# Design review: an antibody Fv against an Acinetobacter DUF192 protein

The target was a DUF192 domain-containing protein from Acinetobacter, possibly a single domain of it. Its site spanned strands and loops, mixing aromatic, aliphatic and polar side chains.

Target sequence: MYLNQSGEKFEILVAKSFLARAGGLLFRKKLMSRQCLLITPCRSIHTIGMHYSIDIIFIDAFGYITDIYYDVKPFKVVSASANACSVVEFLGGTLKQLDLSKNNHLFIN

Starting Fv: VH: QVQLVQSGAEVKKPGASVKVSCKASGYTFTYHIMHWVRQAPGQGLEWIGKIFPFYGNSHFNQKFEDRATLTVDRSTSTVYMELSSLRSEDTAVYYCAKERFGGFDYWGQGTTVTVSS VL: DIQMTQSPSSLSASVGDRVTITCRTSGNINRQLAWYQQKPGKAPKLLIYNAKRLQDAVPSRFSGSGSGTDYTLTISSLQPEDFATYYCQHNYKHSSTFGGGTKVEIK

Computed backbone of the complex, before any changes:
Amino acid sequence: MYLNQSGEKFEILVAKSFLARAGGLLFRKKLMSRQCLLITPCRSIHTIGMHYSIDIIFIDAFGYITDIYYDVKPFKVVSASANACSVVEFLGGTLKQLDLSKNNHLFIN
Amino acid sequence: QVQLVQSGAEVKKPGASVKVSCKASGYTFTYHIMHWVRQAPGQGLEWIGKIFPFYGNSHFNQKFEDRATLTVDRSTSTVYMELSSLRSEDTAVYYCAKERFGGFDYWGQGTTVTVSS
Amino acid sequence: DIQMTQSPSSLSASVGDRVTITCRTSGNINRQLAWYQQKPGKAPKLLIYNAKRLQDAVPSRFSGSGSGTDYTLTISSLQPEDFATYYCQHNYKHSSTFGGGTKVEIK
Repeated sequence: MYLNQSGEKFEILVAKSFLARAGGLLFRKKLMSRQCLLITPCRSIHTIGMHYSIDIIFIDAFGYITDIYYDVKPFKVVSASANACSVVEFLGGTLKQLDLSKNNHLFIN
Repeated sequence: QVQLVQSGAEVKKPGASVKVSCKASGYTFTYHIMHWVRQAPGQGLEWIGKIFPFYGNSHFNQKFEDRATLTVDRSTSTVYMELSSLRSEDTAVYYCAKERFGGFDYWGQGTTVTVSS
Repeated sequence: DIQMTQSPSSLSASVGDRVTITCRTSGNINRQLAWYQQKPGKAPKLLIYNAKRLQDAVPSRFSGSGSGTDYTLTISSLQPEDFATYYCQHNYKHSSTFGGGTKVEIK
């Protein structure tokens, strides 16, 4: 599964199971620069136990961006607005390279 | 190379239902919202609703909420639009259209649905 | 619901004219507006998305502008193939609405 945005192609890793969703990035290899993690369903995340920063996008049930958080440091808890149902996580600094804003559709090929 | 190919023309009586298919190719089907739009003869464009093939969820123009259904078959990259309780004013050309960046960048060829007694 | 008012509903113009079509919304749509061209018997063709971004393979004589509730499509020098009906469309959040259309006819 791939995300194409602003000429950049990202491999989408998917976390749907309860354990995969609960673990997020904590028990995975560090994301490569062209990978992202989709956690669904999900309305909040934490970075407790992480060793690097991430960029975070929350999306609604149609894939529209509800919230964007840049450079989320370890040991943080981040929650979405009421209508978010999934989160996409990128390496910190990635989203500055992309032309994305609230209410854009994230899944673009 | 993106293509949306719709099923053929339909003639229906009032009270019947119609199911129009839209087969997508040339892009990642599950990552793009598919919309349905109709145009009655001599009239403007009217948005019916949309489906997100990734989750299979739909949202409709309030006018159609009671009568319209959208479904997907991910294995064939096909969206289906069903409109029930047809009336003569449902006579129109029905289009599927793919969304990108909020615009509908590719459209199907259209399916003429005629509702006559 | 966000309502769309497109004006004019029709206009007559000559080849080479500058044509301006406007679209007004009842609420801020944050530039989530597109413009389409439609010729008889054909599906609509996307011209402009995100208010001002030109779709691939669309001639540069087409341009879009505006923000908030007021948006404009401009054809800088009308060509014979540009006689068509034009629609604006918002795709804000979960709903979409088309404007009433503007028929551009030869004078």

Residues marked heavy or light belong to the antibody and all others to the target; numbering runs sequentially along each chain. All structures and outcomes were predicted by models, and none was tested experimentally.

At the start, heavy Ile33, Lys50, Phe52, Asn57 and His59 surrounded target Phe62, together with light His94. Heavy Glu99 hydrogen-bonded to target Tyr64, while heavy Tyr31 and Phe54 lay against target Met1 and Phe107.

## 1. Heavy p.Gly102Leu

Heavy Gly102, in CDR-H3, had no steady contact with the target. With leucine there, predicted binding improved, and the design became the baseline. The new side chain rested on target Tyr64, probably covering ring surface that glycine could not reach.

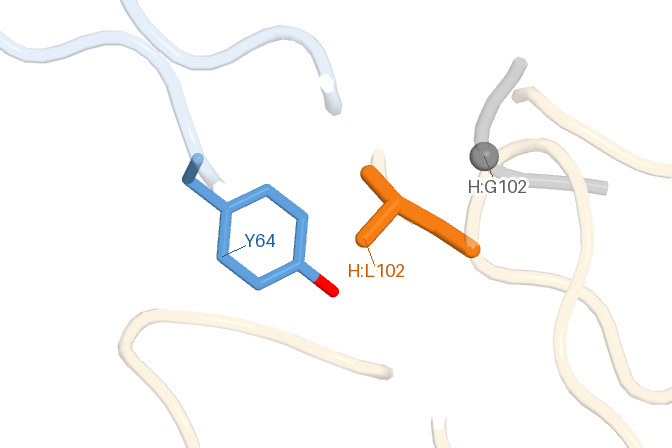
Heavy p.Gly102Leu beside target Tyr64, with the old residue gray, the new one orange and the target blue. Here and below, any dashes link polar atoms that lie close in one sampled model; a bond that most other predictions lack is treated as absent in the text.

## 2. Heavy p.Ile33Thr and p.Phe52Leu

Heavy Ile33, in CDR-H1, touched target Phe62 and Tyr64; heavy Phe52, in CDR-H2, touched Ala61, Phe62, Gly63, His105 and Phe107. The design was far inferior by the score and was dropped. It could not be placed reliably. Trimming both side chains may have loosened packing around Phe62, though neither edit was isolated.

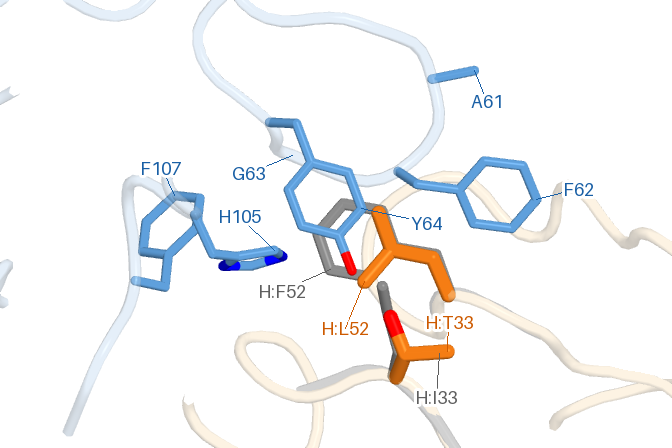
Heavy p.Ile33Thr and p.Phe52Leu, overlaid on the baseline pose, with target Phe62, Tyr64 and Phe107.

## 3. Heavy p.Phe52Arg

Arginine alone replaced the ring lying against target Ala61 through Gly63, His105 and Phe107. Predicted binding was greatly reduced, and the baseline stood. No dependable pose emerged; a long, charged side chain probably suited this largely nonpolar patch poorly.

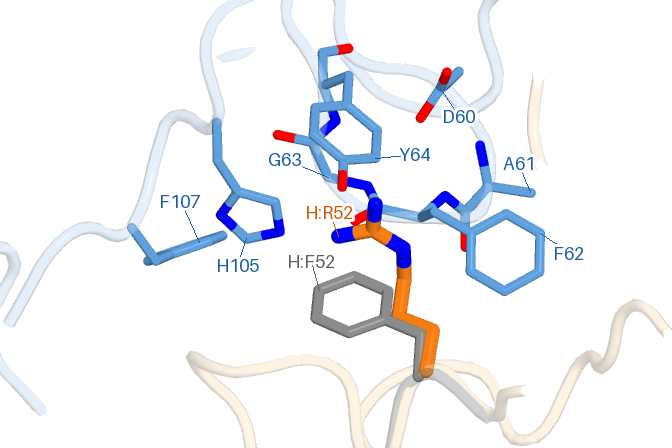
Heavy p.Phe52Arg, overlaid on the baseline pose, with target Asp60 through Tyr64, His105 and Phe107.

## 4. Heavy p.Phe52Tyr

This edit added only a hydroxyl to the same ring, beside target Gly63 and His105. It was predicted to be severely damaging and was discarded. The binding mode became uncertain, perhaps because the ring's tip had no room for a polar extension.

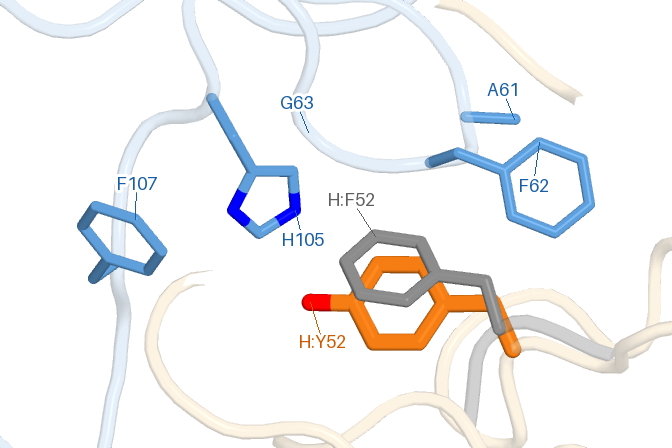
Heavy p.Phe52Tyr among target Ala61, Phe62, Gly63, His105 and Phe107.

## 5. Heavy p.Tyr31Met and p.Asn57Trp

Heavy Tyr31, in CDR-H1, touched target Met1 and Phe107 and hydrogen-bonded to the Tyr2 backbone. Heavy Asn57, in CDR-H2, touched Ala61 and Phe62 and bonded to the Ala61 backbone. The design badly underperformed the baseline in silico and had no trustworthy pose. Tryptophan's bulk or the loss of the tyrosine ring could have been responsible.

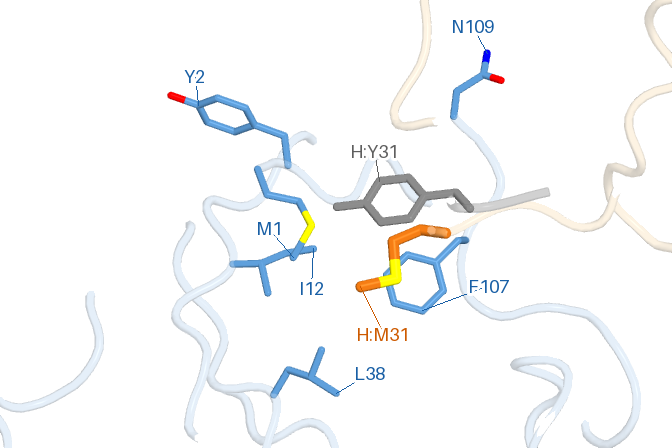
Heavy p.Tyr31Met near target Met1, Tyr2 and Phe107.

## 6. Heavy p.Tyr31Phe and p.Asn57Ala

The same residues, bonded to the backbones of target Tyr2 and Ala61, became phenylalanine and alanine. The modelled interface improved, and both edits entered the baseline. Heavy Phe31 met target Met1, Ile12 and Phe107, while heavy Ala57 still touched Ala61 and Phe62. Nonpolar packing apparently made up for the lost hydrogen bonds, although the gain could not be assigned to either edit.

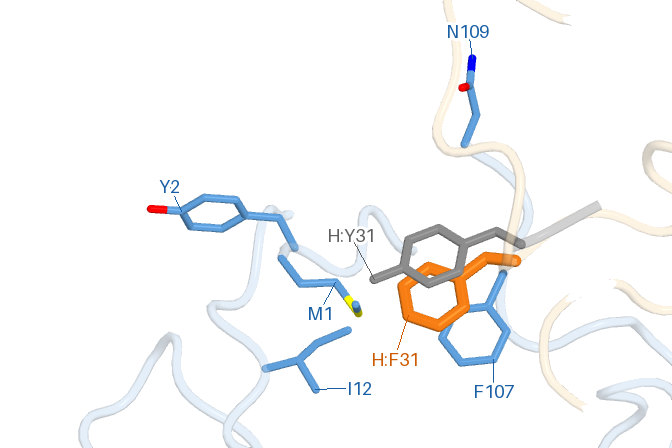
Heavy p.Tyr31Phe near target Met1, Tyr2, Ile12 and Phe107.

## 7. Heavy p.His32Trp, p.Ile33Asn and p.Glu99Tyr

Heavy His32 lay along target Phe107 through Asn109, bonding to the Phe107 backbone. Heavy Ile33 touched Phe62, Tyr64 and His105, and heavy Glu99 bonded to Tyr64. By the score, this design was far inferior to the baseline.

Heavy Trp32 bonded to the target Ile108 backbone, and heavy Asn33 to His105 and the Phe62 backbone. Heavy Tyr99 leaned on Tyr64 and His105. These contacts seemingly could not repay the loss of the glutamate's bond and of packing by heavy Phe31, Ile33 and Phe52.

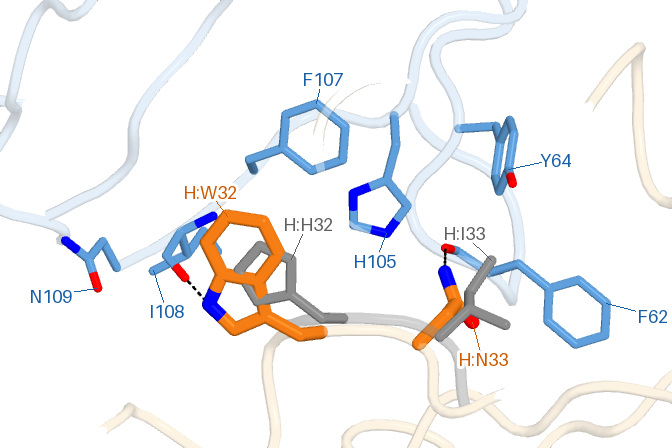
Heavy p.His32Trp and p.Ile33Asn with target Phe62, His105, Phe107 and Ile108.

## 8. Heavy p.Ile33Phe, p.Tyr55Phe and p.Phe101Leu

Heavy Ile33 sat against target Phe62, Tyr64 and His105, and heavy Phe101 against Ile108. Heavy Tyr55 hydrogen-bonded to Thr40 and Ser86 and touched Ala61 and Cys85. Predicted binding was sharply reduced, so none of the edits was kept.

Heavy Phe33 traded target His105 for Ile108, heavy Phe55 met Ile59 without the hydrogen bonds, and heavy Leu101 only grazed Asn109. Heavy His32 and Lys50 also lost contacts, suggesting that the disturbance spread beyond the edited residues.

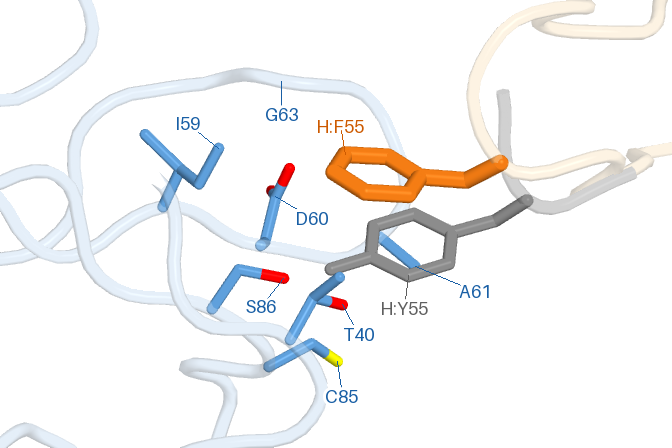
Heavy p.Tyr55Phe with target Thr40, Ile59, Ala61 and Ser86.

## 9. Heavy p.Glu99Lys, p.Arg100Tyr and p.Phe101Gln

In CDR-H3, heavy Glu99 bonded to target Tyr64 and heavy Arg100 to the backbone of Ile108, a residue that heavy Phe101 also touched. The modelled interface deteriorated markedly, leaving the baseline in place. Heavy Lys99 met Ile108, the other new side chains scarcely reached the target, and heavy Leu102 left Tyr64. Losing this loop's hold on Tyr64 was a plausible cause.

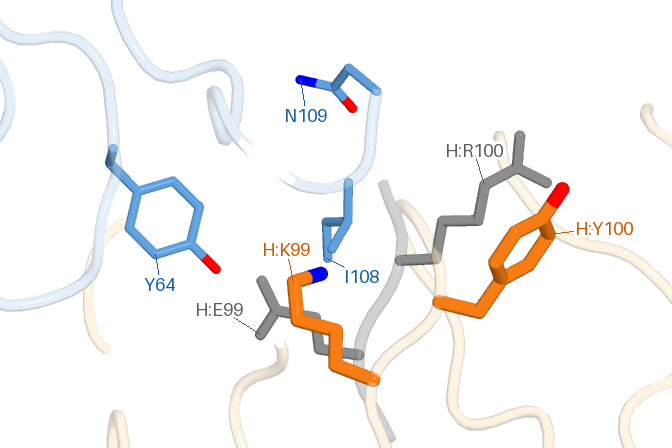
Heavy p.Glu99Lys and p.Arg100Tyr with target Tyr64, Ile108 and Asn109.

## 10. Heavy p.Phe52Leu and p.Phe54Met

Heavy Phe52 bridged the target's Phe62 loop, His105 and Phe107, while heavy Phe54 touched Leu38 and Thr40. The pair of edits was predicted to be highly damaging and was dropped. Leucine retained only Phe62, methionine found no stable partner, and heavy Arg100 lost its backbone bond. Removing both rings probably left too little packing in CDR-H2.

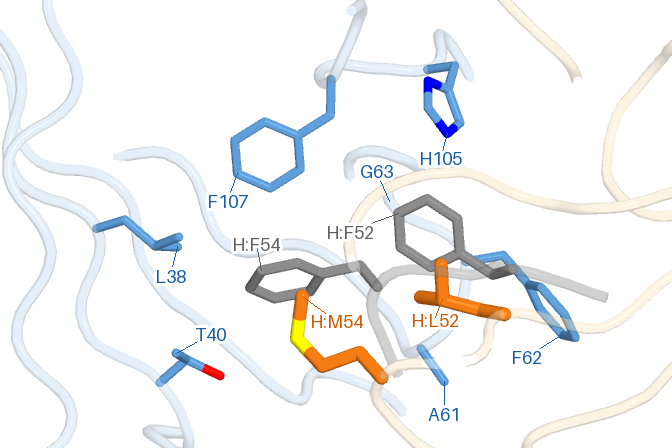
Heavy p.Phe52Leu and p.Phe54Met with target Leu38, Thr40, Phe62 and Phe107.

## 11. Heavy p.Ala57Glu

Heavy Ala57 rested on target Ala61 and Phe62. The glutamate design underperformed the baseline in silico by a wide margin. It touched the same residues, so contacts did not explain the result. The cost of burying a charge, or repulsion from target Asp60, might have contributed.

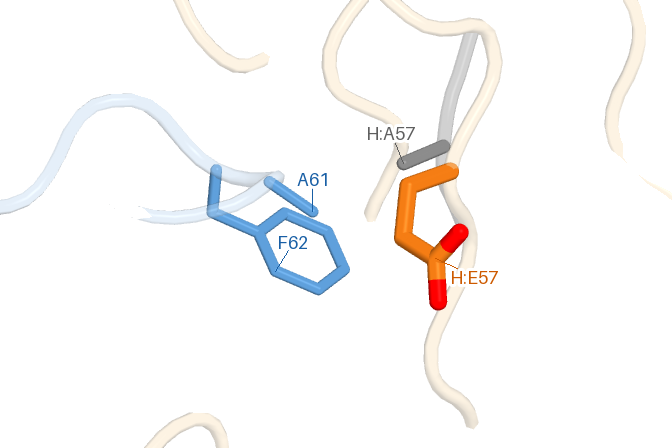
Heavy p.Ala57Glu beside target Ala61 and Phe62.

## 12. Heavy p.Lys50Trp and p.Ser58Val

Heavy Lys50 lay against target Phe62, which heavy Ser58 merely brushed. Predicted binding fell far below the baseline's, and the complex could not be modelled with confidence. A rigid indole may have crowded Phe62, though a role for valine could not be excluded.

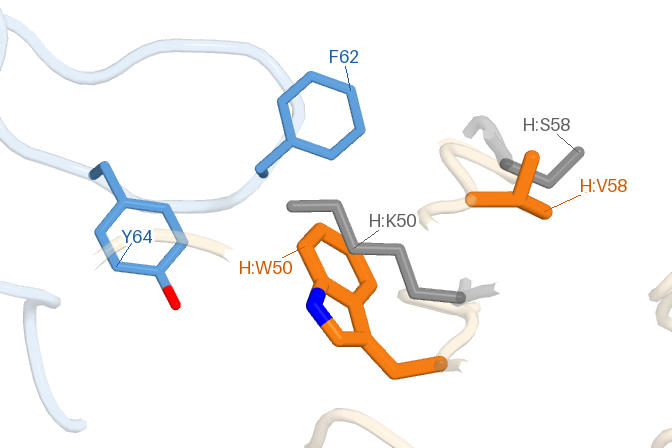
Heavy p.Lys50Trp and p.Ser58Val with target Phe62 and Tyr64.

## 13. Heavy p.Phe54Lys and p.Glu99Phe

Heavy Phe54 covered target Leu38 and Thr40, and heavy Glu99 bonded to Tyr64. The score rated the design greatly inferior, and it was set aside. No reliable pose was found. Placing a charge by Leu38 and removing Tyr64's hydrogen-bond partner were both possible causes.

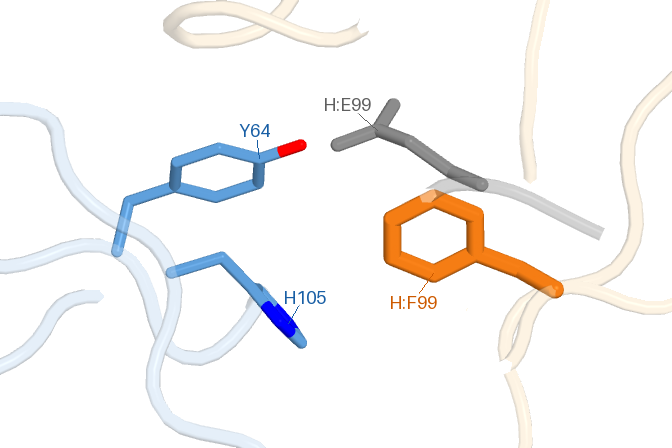
Heavy p.Glu99Phe near target Tyr64 and His105.

## 14. Heavy p.His32Phe, p.Ala57Asp and p.Leu102Ser

Heavy His32 contacted target Phe107 through Asn109, heavy Ala57 touched Ala61 and Phe62, and heavy Leu102 touched Tyr64. Together the edits were predicted to be very damaging, and the baseline held. The pose was unresolved, but aspartate echoed the charge of design 11, and serine presumably gave up the packing gained in design 1.

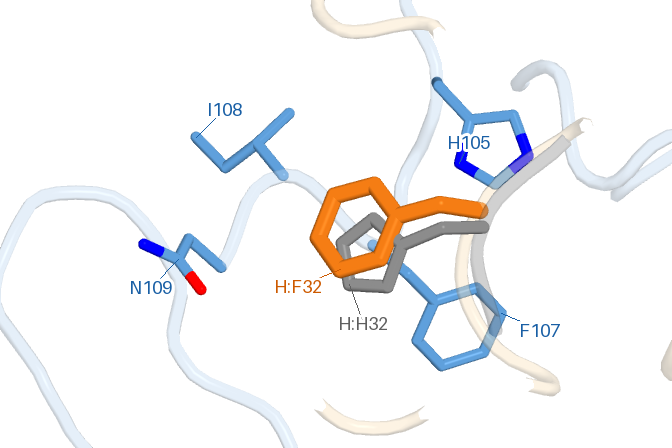
Heavy p.His32Phe, overlaid on the baseline pose, with target His105 and Phe107 through Asn109.

## 15. Heavy p.Ile33Tyr and p.Ser58Leu

Heavy Ile33 nestled among target Phe62, Tyr64 and His105, while heavy Ser58 skimmed Phe62. The modelled interface deteriorated severely, and neither edit was retained. Without a credible pose, crowding by the larger tyrosine remained only a conjecture.

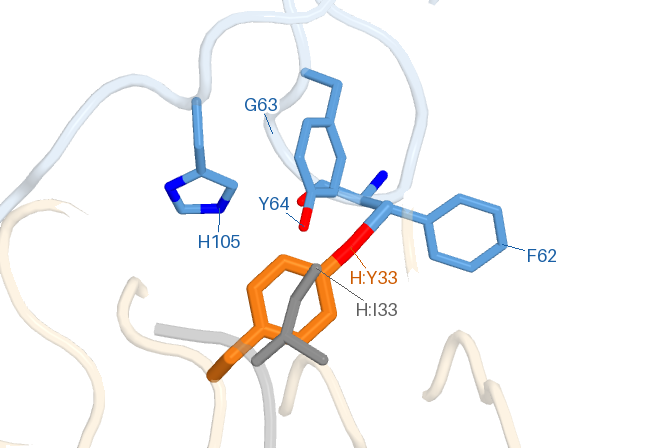
Heavy p.Ile33Tyr with target Phe62, Gly63, Tyr64 and His105.

## 16. Heavy p.Phe52Ser, p.Tyr55Phe and p.Arg100Asn

Heavy Phe52 spanned target Ala61 through Gly63, His105 and Phe107. Heavy Tyr55 bonded to Thr40 and Ser86, and heavy Arg100 to the Ile108 backbone. The design outperformed the baseline in silico and replaced it.

Heavy Ser52 kept only target Phe62, heavy Phe55 settled on Ile59 and Phe107, and heavy Asn100 hardly reached Ile108. Heavy Phe54 gained Met1 and Phe107, and heavy Phe101 gained Asn109, while CDR-H1 lost Ile12, His105 and its bond to Phe107. Serine may have made room for the neighbouring rings to reach Phe107, which heavy Phe55 had not done in design 8. No edit was isolated, however.

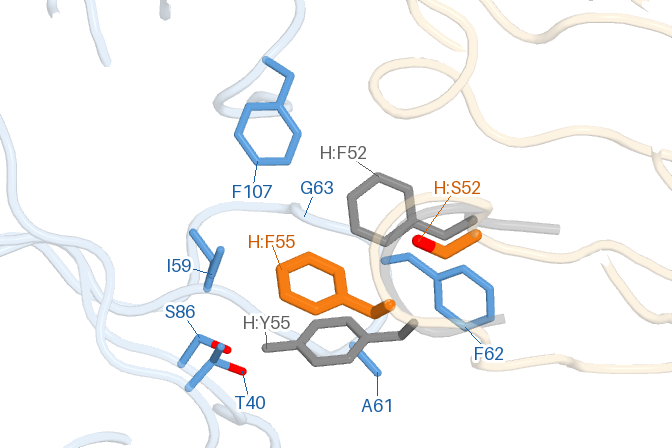
Heavy p.Tyr55Phe and p.Phe52Ser with target Thr40, Ile59, Phe62, Ser86 and Phe107.

## What the predictions favored

Design 16 was the best overall, far superior to the start by the score, although its predicted interface was only moderately confident. It carried heavy p.Tyr31Phe, p.Phe52Ser, p.Tyr55Phe, p.Asn57Ala, p.Arg100Asn and p.Gly102Leu.

Final Fv: VH: QVQLVQSGAEVKKPGASVKVSCKASGYTFTFHIMHWVRQAPGQGLEWIGKISPFFGASHFNQKFEDRATLTVDRSTSTVYMELSSLRSEDTAVYYCAKENFLGFDYWGQGTTVTVSS VL: DIQMTQSPSSLSASVGDRVTITCRTSGNINRQLAWYQQKPGKAPKLLIYNAKRLQDAVPSRFSGSGSGTDYTLTISSLQPEDFATYYCQHNYKHSSTFGGGTKVEIK

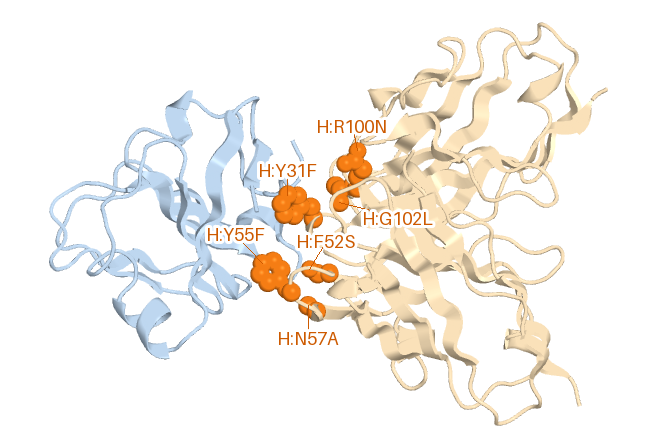
The final complex, with the target pale blue, the binder pale orange and side chains differing from the start as orange spheres.

The predictions favored enclosing target Phe62 with heavy Ile33, Lys50, His59 and a small, uncharged residue at heavy 57. At target Tyr64 they favored a hydrogen-bond acceptor, heavy Glu99, and an aliphatic side chain, heavy Leu102. Light His94 touched both target rings and bonded to Asp60. Phenylalanines at heavy 31, 54 and 55 covered the nonpolar surface of target Met1, Leu38, Ile59 and Phe107, while heavy His32 and Phe101 held target Ile108.

The clearest things to avoid were arginine or tyrosine at heavy 52 and glutamate at heavy 57. Replacing heavy His32, Ile33, Lys50, Phe54, Glu99 or Phe101 was also disfavored, but was tried only in combinations. Heavy 52 suited either phenylalanine or, alongside heavy Phe55 and Asn100, serine. Overall, the models favored well-fitted nonpolar packing, even at the cost of some hydrogen bonds.